# A minibinder against ribosomal protein uL6

The binder covers a surface of helices, strands and loops on large ribosomal subunit protein uL6 from Protochlamydia amoebophila, where nonpolar patches lie among charged and polar side chains.

Target sequence: MSRKGKLPISLPNGVEVKVSNTEVAVKGPKGALTQKLIPGVNVNVEGNEVLVSLADEEAKLAHFHGLYRTLIHNMVVGTTEGFEKKLEMIGVGYRAAVQGDLLDLQLGFSHPCKLPIPKGLAVKVDKNTLITISGFDKHLVGQFAATVRSQRPPEPYQGKGIRYAGEFVRKKAGKAAAKK

The binder is a helical protein of 93 residues that meets this surface mainly through its second helix.

Starting sequence: SEGLLREAERAVREMERLYAEIFNLMENADYKSEDQKEKFEIDLYYLEQEFAKLLWTFLKFKATRDPRLFRKFMRMYRKLARKAKKLIRKIQQ

This is the structural model for those sequences.
């Protein structure tokens, strides 16, 4: 049985959790999310705490204890604070723009790079180079950010490409100094 | 009809085995970076969403014995099993 699945989840003020046989719904100040439950996983709300338990005394579902606890915790954070990832475009002529439901990336390729923005995410671009991806679903935000970065990851000499804000990028100093 | 139920039950047990293996591998993995760990966690999260859908489809088939639900279940199972096995191989690298 996972150790994390036994720990209660503390609910901040303004967060409501409703549970049914098939799902759990979390409403917070910024939004609401739902999560389907597999059969045999129970969620109980007592006071300001949420506890995940298994209906079956056998441990065949034990690894889901920790997973569902983590999922519900992320729903609480997402509906109170939200999740975001920031990406920075480094390179002459590299630009980003939001065009309707598409993130348009100019990365020096001969072909267009236009990525559909998933439902549930908001994307904002500042100064054509700073991409902010936000939403209530931690995994969706992380997945889309990784997809955007993968279009042109940072290269090792000048660091040109798309990086997470604050990402350390090792540069090969000899060739960077040669810049020729 | 009873043969189809047994086949669906075997598929559910296989998925449970695969998820237990993924969980054990991830718990014991020596990750090269936080980025690698997060990537596997995201992959597992999406597999778990599909597994929940599979289990509810199984229960609907068990209750109704509708062969259309059995065929839907088996298509879902085959896709999910392939994805789970692929994740296992990635973690083992």
């Amino acid at each position: 049985m996972s150790r994390k699945g036994k720990l209660p989840i503390s609910l901040p003020n303004g967060v409501e959790v409703k549970v049914s046989n098939t799902e759990v719904a979390v409403k917070g100040p910024k939004g609401a999310l739902t999560q389907k439950l597999i059969p045999g996983v129970n969620v109980n709300v007592e006071g300001n705490e949420v506890l995940v338990s298994l209906a079956d005394e056998e441990a065949k579902l034990a690894h889901f204890h920790g997973l569902y606890r983590t999922l519900i915790h992320n729903m609480v954070v997402g509906t109170t604070e939200g999740f975001e990832k920031k990406l920075e475009m480094i390179g002459v002529g590299y630009r980003a723009a939001v065009q309707g439901d598409l993130l348009d990336l100019q990365l020096g390729f001969s072909h267009p790079c236009k990525l559909p923005i998933p439902k549930g995410l908001a994307v904002k671009v500042d100064k054509n180079t700073l991409i902010t991806i936000s939403g209530f679903d931690k995994h969706l935000v992380g997945q889309f950010a990784a997809t955007v970065r993968s279009q042109r990851p940072p290269e090792p000499y000048q660091g040109k490409g798309i990086r997470y804000a604050g990402e350390f990028v090792r540069k090969k100093a000899g060739k960077a100094a040669a810049k020729k | 009809s009873e043969g189809l139920l047994r086949e669906a039950e075997r598929a559910v047990r296989e998925m449970e085995r695969l998820y237990a293996e993924i969980f054990n591998l991830m718990e014991n993995a020596d990750y090269k970076s936080e980025d690698q760990k997060e990537k596997f966690e995201i992959d597992l999260y999406y597999l778990e969403q599909e597994f929940a859908k599979l289990l509810w489809t199984f229960l609907k088939f068990k209750a109704t014995r509708d062969p259309r639900l059995f065929r839907k279940f088996m298509r879902m199972y085959r896709k999910l099993a392939r994805k789970a096995k692929k994740l296992i191989r990635k973690i083992q690298q």

All structures and changes in binding described here are computational predictions, not experimental observations. Each variant is built on the running best, initially the starting design, and compared with it. Target residues are always marked as such; all others belong to the binder.

## Nonpolar contacts along helix 2

What happens with I42->S, which replaces an isoleucine resting against target G142 and Q143?

Predicted affinity is lower, and the variant cannot be placed reliably on the target. Serine is small and polar, so it probably cannot cover this stretch of target helix as isoleucine does.

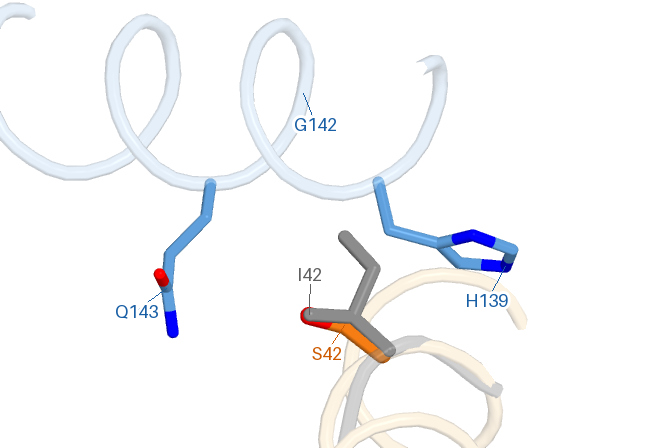
I42->S overlaid on the earlier pose near target H139, G142 and Q143, with the old side chain gray, the new one orange and target residues blue. Here and below, any dashes link polar atoms that lie close in one sampled model; the text goes by what most predictions agree on, which may be fewer bonds.

Y19 has no stable target contact, while Y45 lies against target L71 and H139. How does Y19->H + Y45->R fare?

Computed binding goes down sharply, and no dependable binding position emerges. Trading an aromatic ring for a charge beside a leucine is a likely cause, although the two mutations are not tested separately.

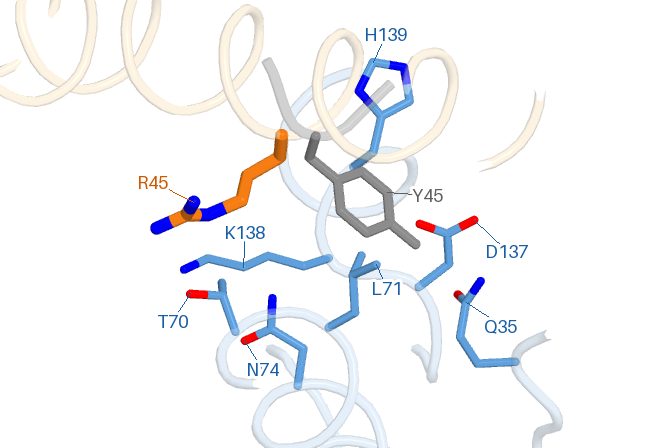
Y45->R with surrounding target residues, including L71, K138 and H139.

W56 touches target T22 and P39 and hydrogen-bonds to the backbone of target L37. What does W56->F do?

The variant is predicted to bind more weakly, and its placement is uncertain. Phenylalanine has a smaller ring and lacks tryptophan's NH donor, either of which could explain the loss. The starting design remains the running best.

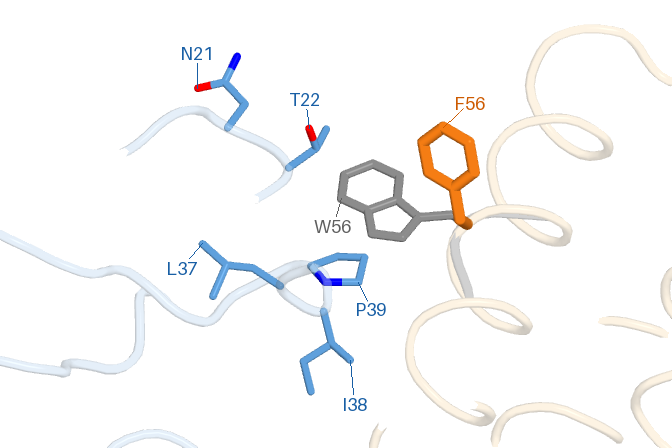
W56->F overlaid on the earlier pose beside target T22, L37 and P39.

## Charged positions and their neighbors

Neither K39 nor K53 holds a lasting contact with the target. What follows from K39->E + K53->D?

Predicted affinity is much higher, and both mutations enter the running best. E39 settles against target A146 and Y164, hydrogen-bonding to the tyrosine, while D53 forms a salt bridge with target K36. Elsewhere, D35 gains a salt bridge with target K85. Removing two positive charges plausibly suits a surface bearing target K36 and R149, but neither mutation can be credited alone.

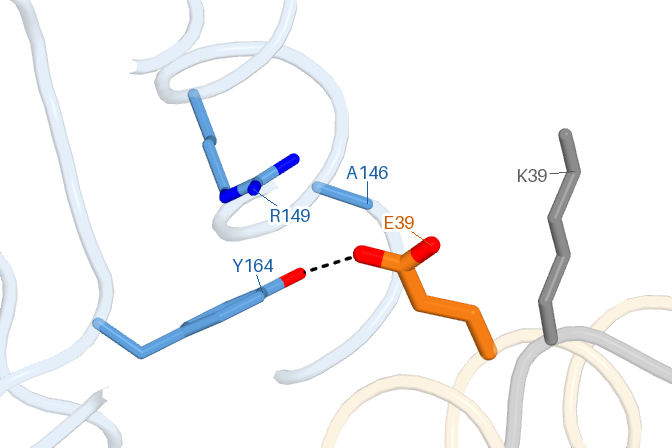
K39->E beside target A146, R149 and Y164.

How does E14->H + I42->V compare, given that E14 has no regular target partner and I42 sits on target G142 and Q143?

This variant is predicted to bind far more weakly. H14 also finds no partner, V42 touches target H139 instead, and D53 no longer nestles against target K36. Valine may be too short to keep the helix seated, though a contribution from H14 cannot be excluded.

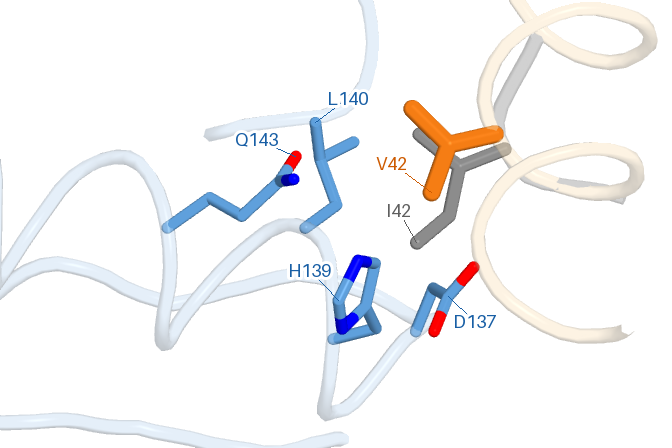
I42->V near target H139, L140 and Q143, with the old binder overlaid on the new pose.

D35 and E38 both form salt bridges with target K85; D35 also touches target Y164 and lies near the like charge of target E167. What is the effect of D35->M + E38->Y?

Computed binding drops steeply, so the pair is not kept. M35 only grazes target Y164, and Y38 leans on target K85 without pairing its charge. E39, Y46 and D53 each lose some packing too. Stripping both acidic partners from that lysine is a plausible cause.

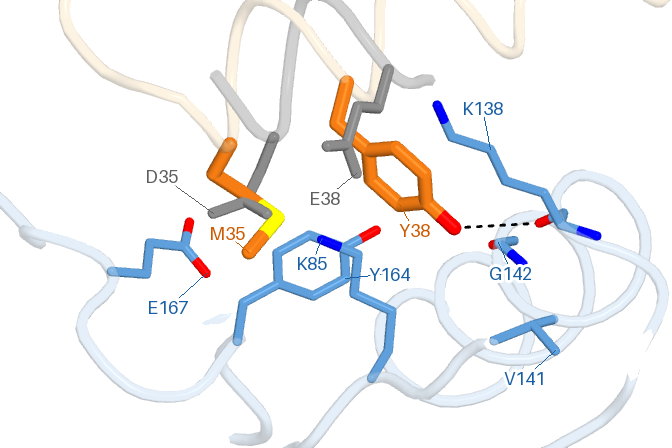
D35->M + E38->Y among target residues including K85, Y164 and E167.

## The middle of helix 2

In the running best, Q49 lies along target K36. How does binding respond to Q49->Y?

Predicted affinity is lower, and glutamine stays. Y49 still touches target K36, so the contacts offer no clear explanation. A bulky ring may fit this polar spot less well than a flexible amide.

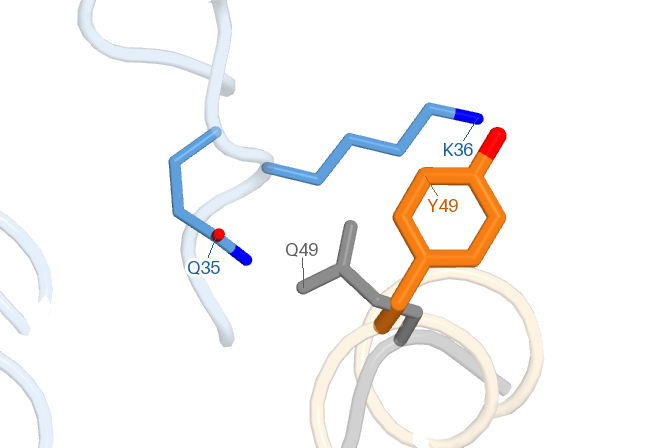
Q49->Y beside target Q35 and K36.

What comes of F51->Y, which adds a hydroxyl to a ring touching target F64?

The variant is predicted to bind more tightly and becomes the running best. Y51 keeps the contact with target F64, while E27 on helix 1 gains a hydrogen bond to target H63. The hydroxyl has no evident partner, so the benefit may come indirectly, from a small change in how the binder sits.

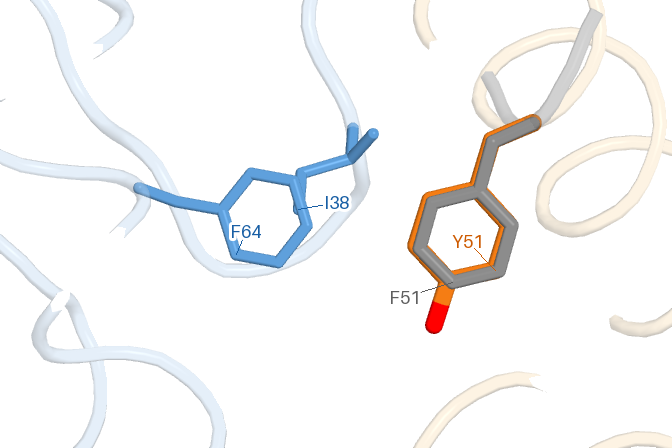
F51->Y next to target I38 and F64.

E48 hydrogen-bonds to target Q35 and Y68 and presses against target L67 and Y68. What does E48->V bring?

Computed binding goes up, and V48 is carried forward. Valine gives up the hydrogen bonds and contacts target F64 and L67. This patch probably prefers a nonpolar side chain, since drawing a carboxylate out of water can cost more than its hydrogen bonds repay.

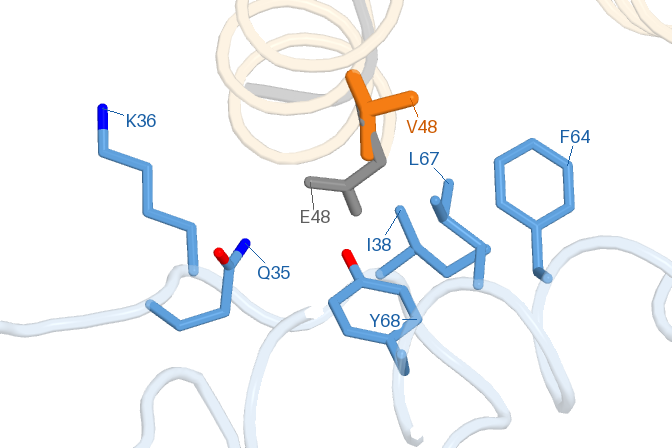
E48->V among target residues including Q35, F64, L67 and Y68.

## Around target Y164 and Q143

D35 pairs with target K85 and touches target Y164, whereas P67 on helix 3 has no consistent target contact. How does D35->Y + P67->R perform?

Predicted affinity is about the same, and the running best stands. Y35 spreads over target Y164, G166 and E167 and hydrogen-bonds to the backbone of target A165. R67 stays unengaged, while E16 gains contact with target K60. The new contacts may offset the lost salt bridge.

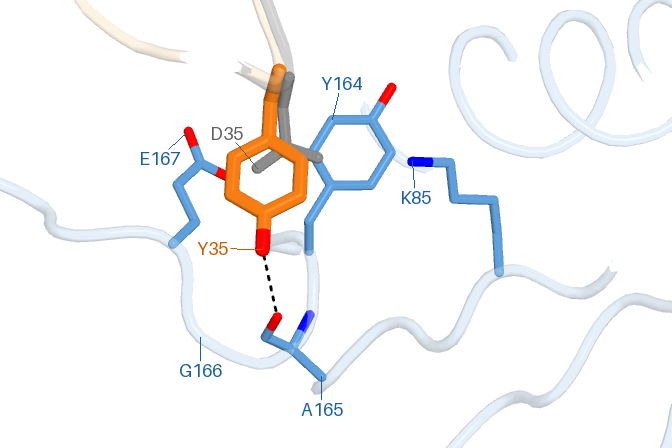
D35->Y with target K85 and target residues Y164 through E167.

Y46 rests on target H139 and Q143 and hydrogen-bonds to the latter. What happens when Y46->F removes its hydroxyl?

Computed binding holds roughly level, and Y46 is retained. F46 covers the same residues without the hydrogen bond, suggesting that the ring does most of the work here.

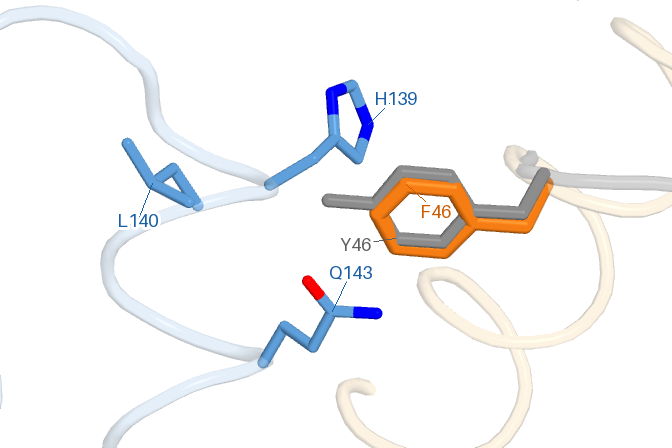
Y46->F beside target H139, L140 and Q143.

E39 contacts target A146 and Y164, with a hydrogen bond to the tyrosine. Where does E39->Q lead?

The variant is predicted to bind about as tightly and is not adopted. Q39 only brushes target G142, A146 and Y164. Glutamate's charge and hydrogen bond therefore seem dispensable, and the earlier gain may owe more to removing K39 or to the mutation at position 53.

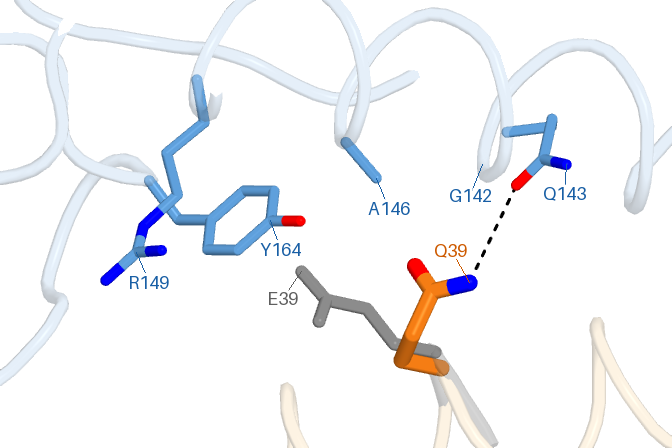
E39->Q near target G142, A146, R149 and Y164.

What results from D35->N, which neutralizes a residue paired with target K85 and touching target Y164?

Predicted affinity hardly moves, so D35 stays. N35 hydrogen-bonds to target K85 and still meets target Y164. A neutral partner appears sufficient, perhaps because E38 still supplies a negative charge.

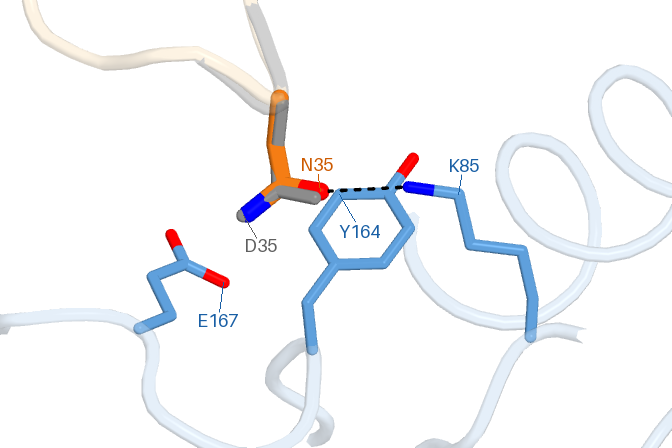
D35->N with target K85, Y164 and E167.

## Toward the edges of the interface

A52 touches target K36 and I38, and L55 touches target I38 and P39. How does A52->V + L55->N turn out?

Computed binding is essentially unchanged, and neither mutation is kept. Both new side chains meet the same partners. Y51 gains contact with target I38, while Y19 loses its packing against target F64, as does D53 against target K36. The mutations may each be tolerated, or their effects may cancel.

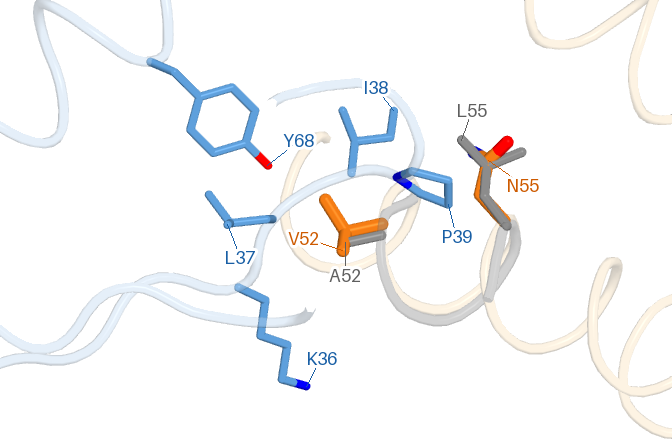
A52->V + L55->N beside target K36, I38 and P39.

E27 hydrogen-bonds to target H63, and D35 engages target K85 and Y164. What does E27->D + D35->W do?

Predicted affinity stays similar, leaving the running best in place. D27 preserves the hydrogen bond, and W35 lies across target Y164, G166 and E167. As with tyrosine, broader packing may compensate for the missing salt bridge.

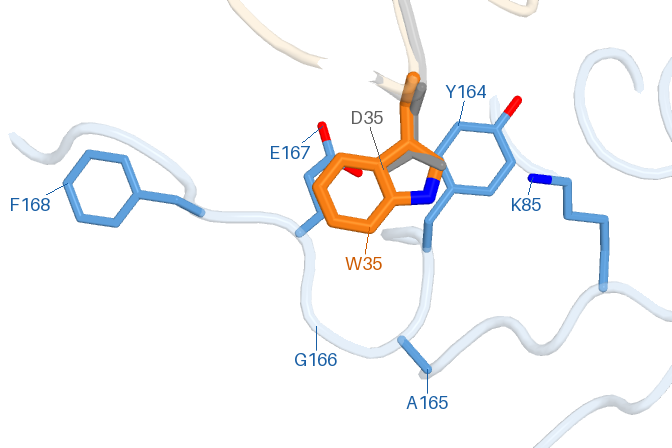
D35->W with target K85 and target residues Y164 through F168.

What about K37->R, at a helix 2 position with no persistent target contact?

Computed binding shows no real change, and K37 remains. Arginine finds no steady partner either and carries the same charge, which probably explains the result.

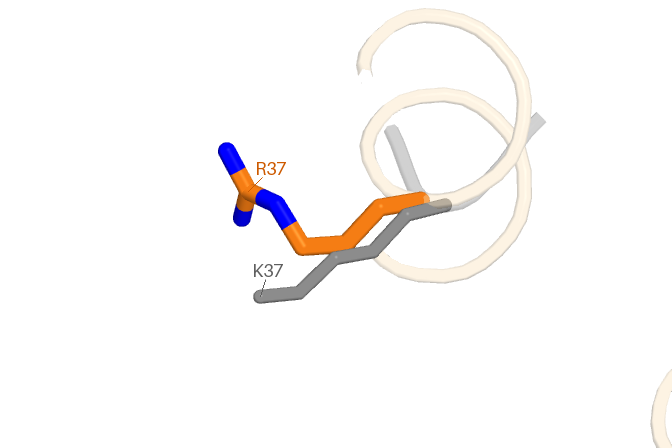
K37->R, with no target residue near enough to be drawn.

## The whole interface

The best design overall carries K39->E + E48->V + F51->Y + K53->D and is predicted to bind far more tightly than the start, with a confidently modelled interface.

Final sequence: SEGLLREAERAVREMERLYAEIFNLMENADYKSEDQKEEFEIDLYYLVQEYADLLWTFLKFKATRDPRLFRKFMRMYRKLARKAKKLIRKIQQ

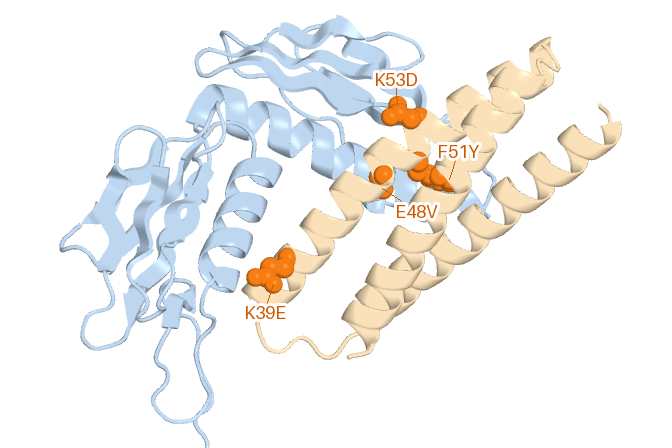
The final complex, with the target pale blue, the binder pale orange and side chains that differ from the start as orange spheres.

The predictions favor a nonpolar stripe along helix 2: isoleucine at 42 against target G142 and Q143, aromatic rings at 45 and 46 around target H139, and valine at 48 with tyrosine at 51 by target F64. Tryptophan at 56 meets target P39 and the backbone of target L37. Y19 and F23 add packing from helix 1.

Around this stripe, they favor glutamine at 49, acidic partners for target K36 and K85 at 53 and 38, and glutamate or glutamine at 39. Position 35 accepts varied side chains while E38 is present.

They disfavor shrinking I42 or W56, a glutamate at 48 and a tyrosine at 49. On the less direct evidence of paired mutations, they also argue against arginine at 45, lysines at 39 and 53, and removing both acids beside target K85.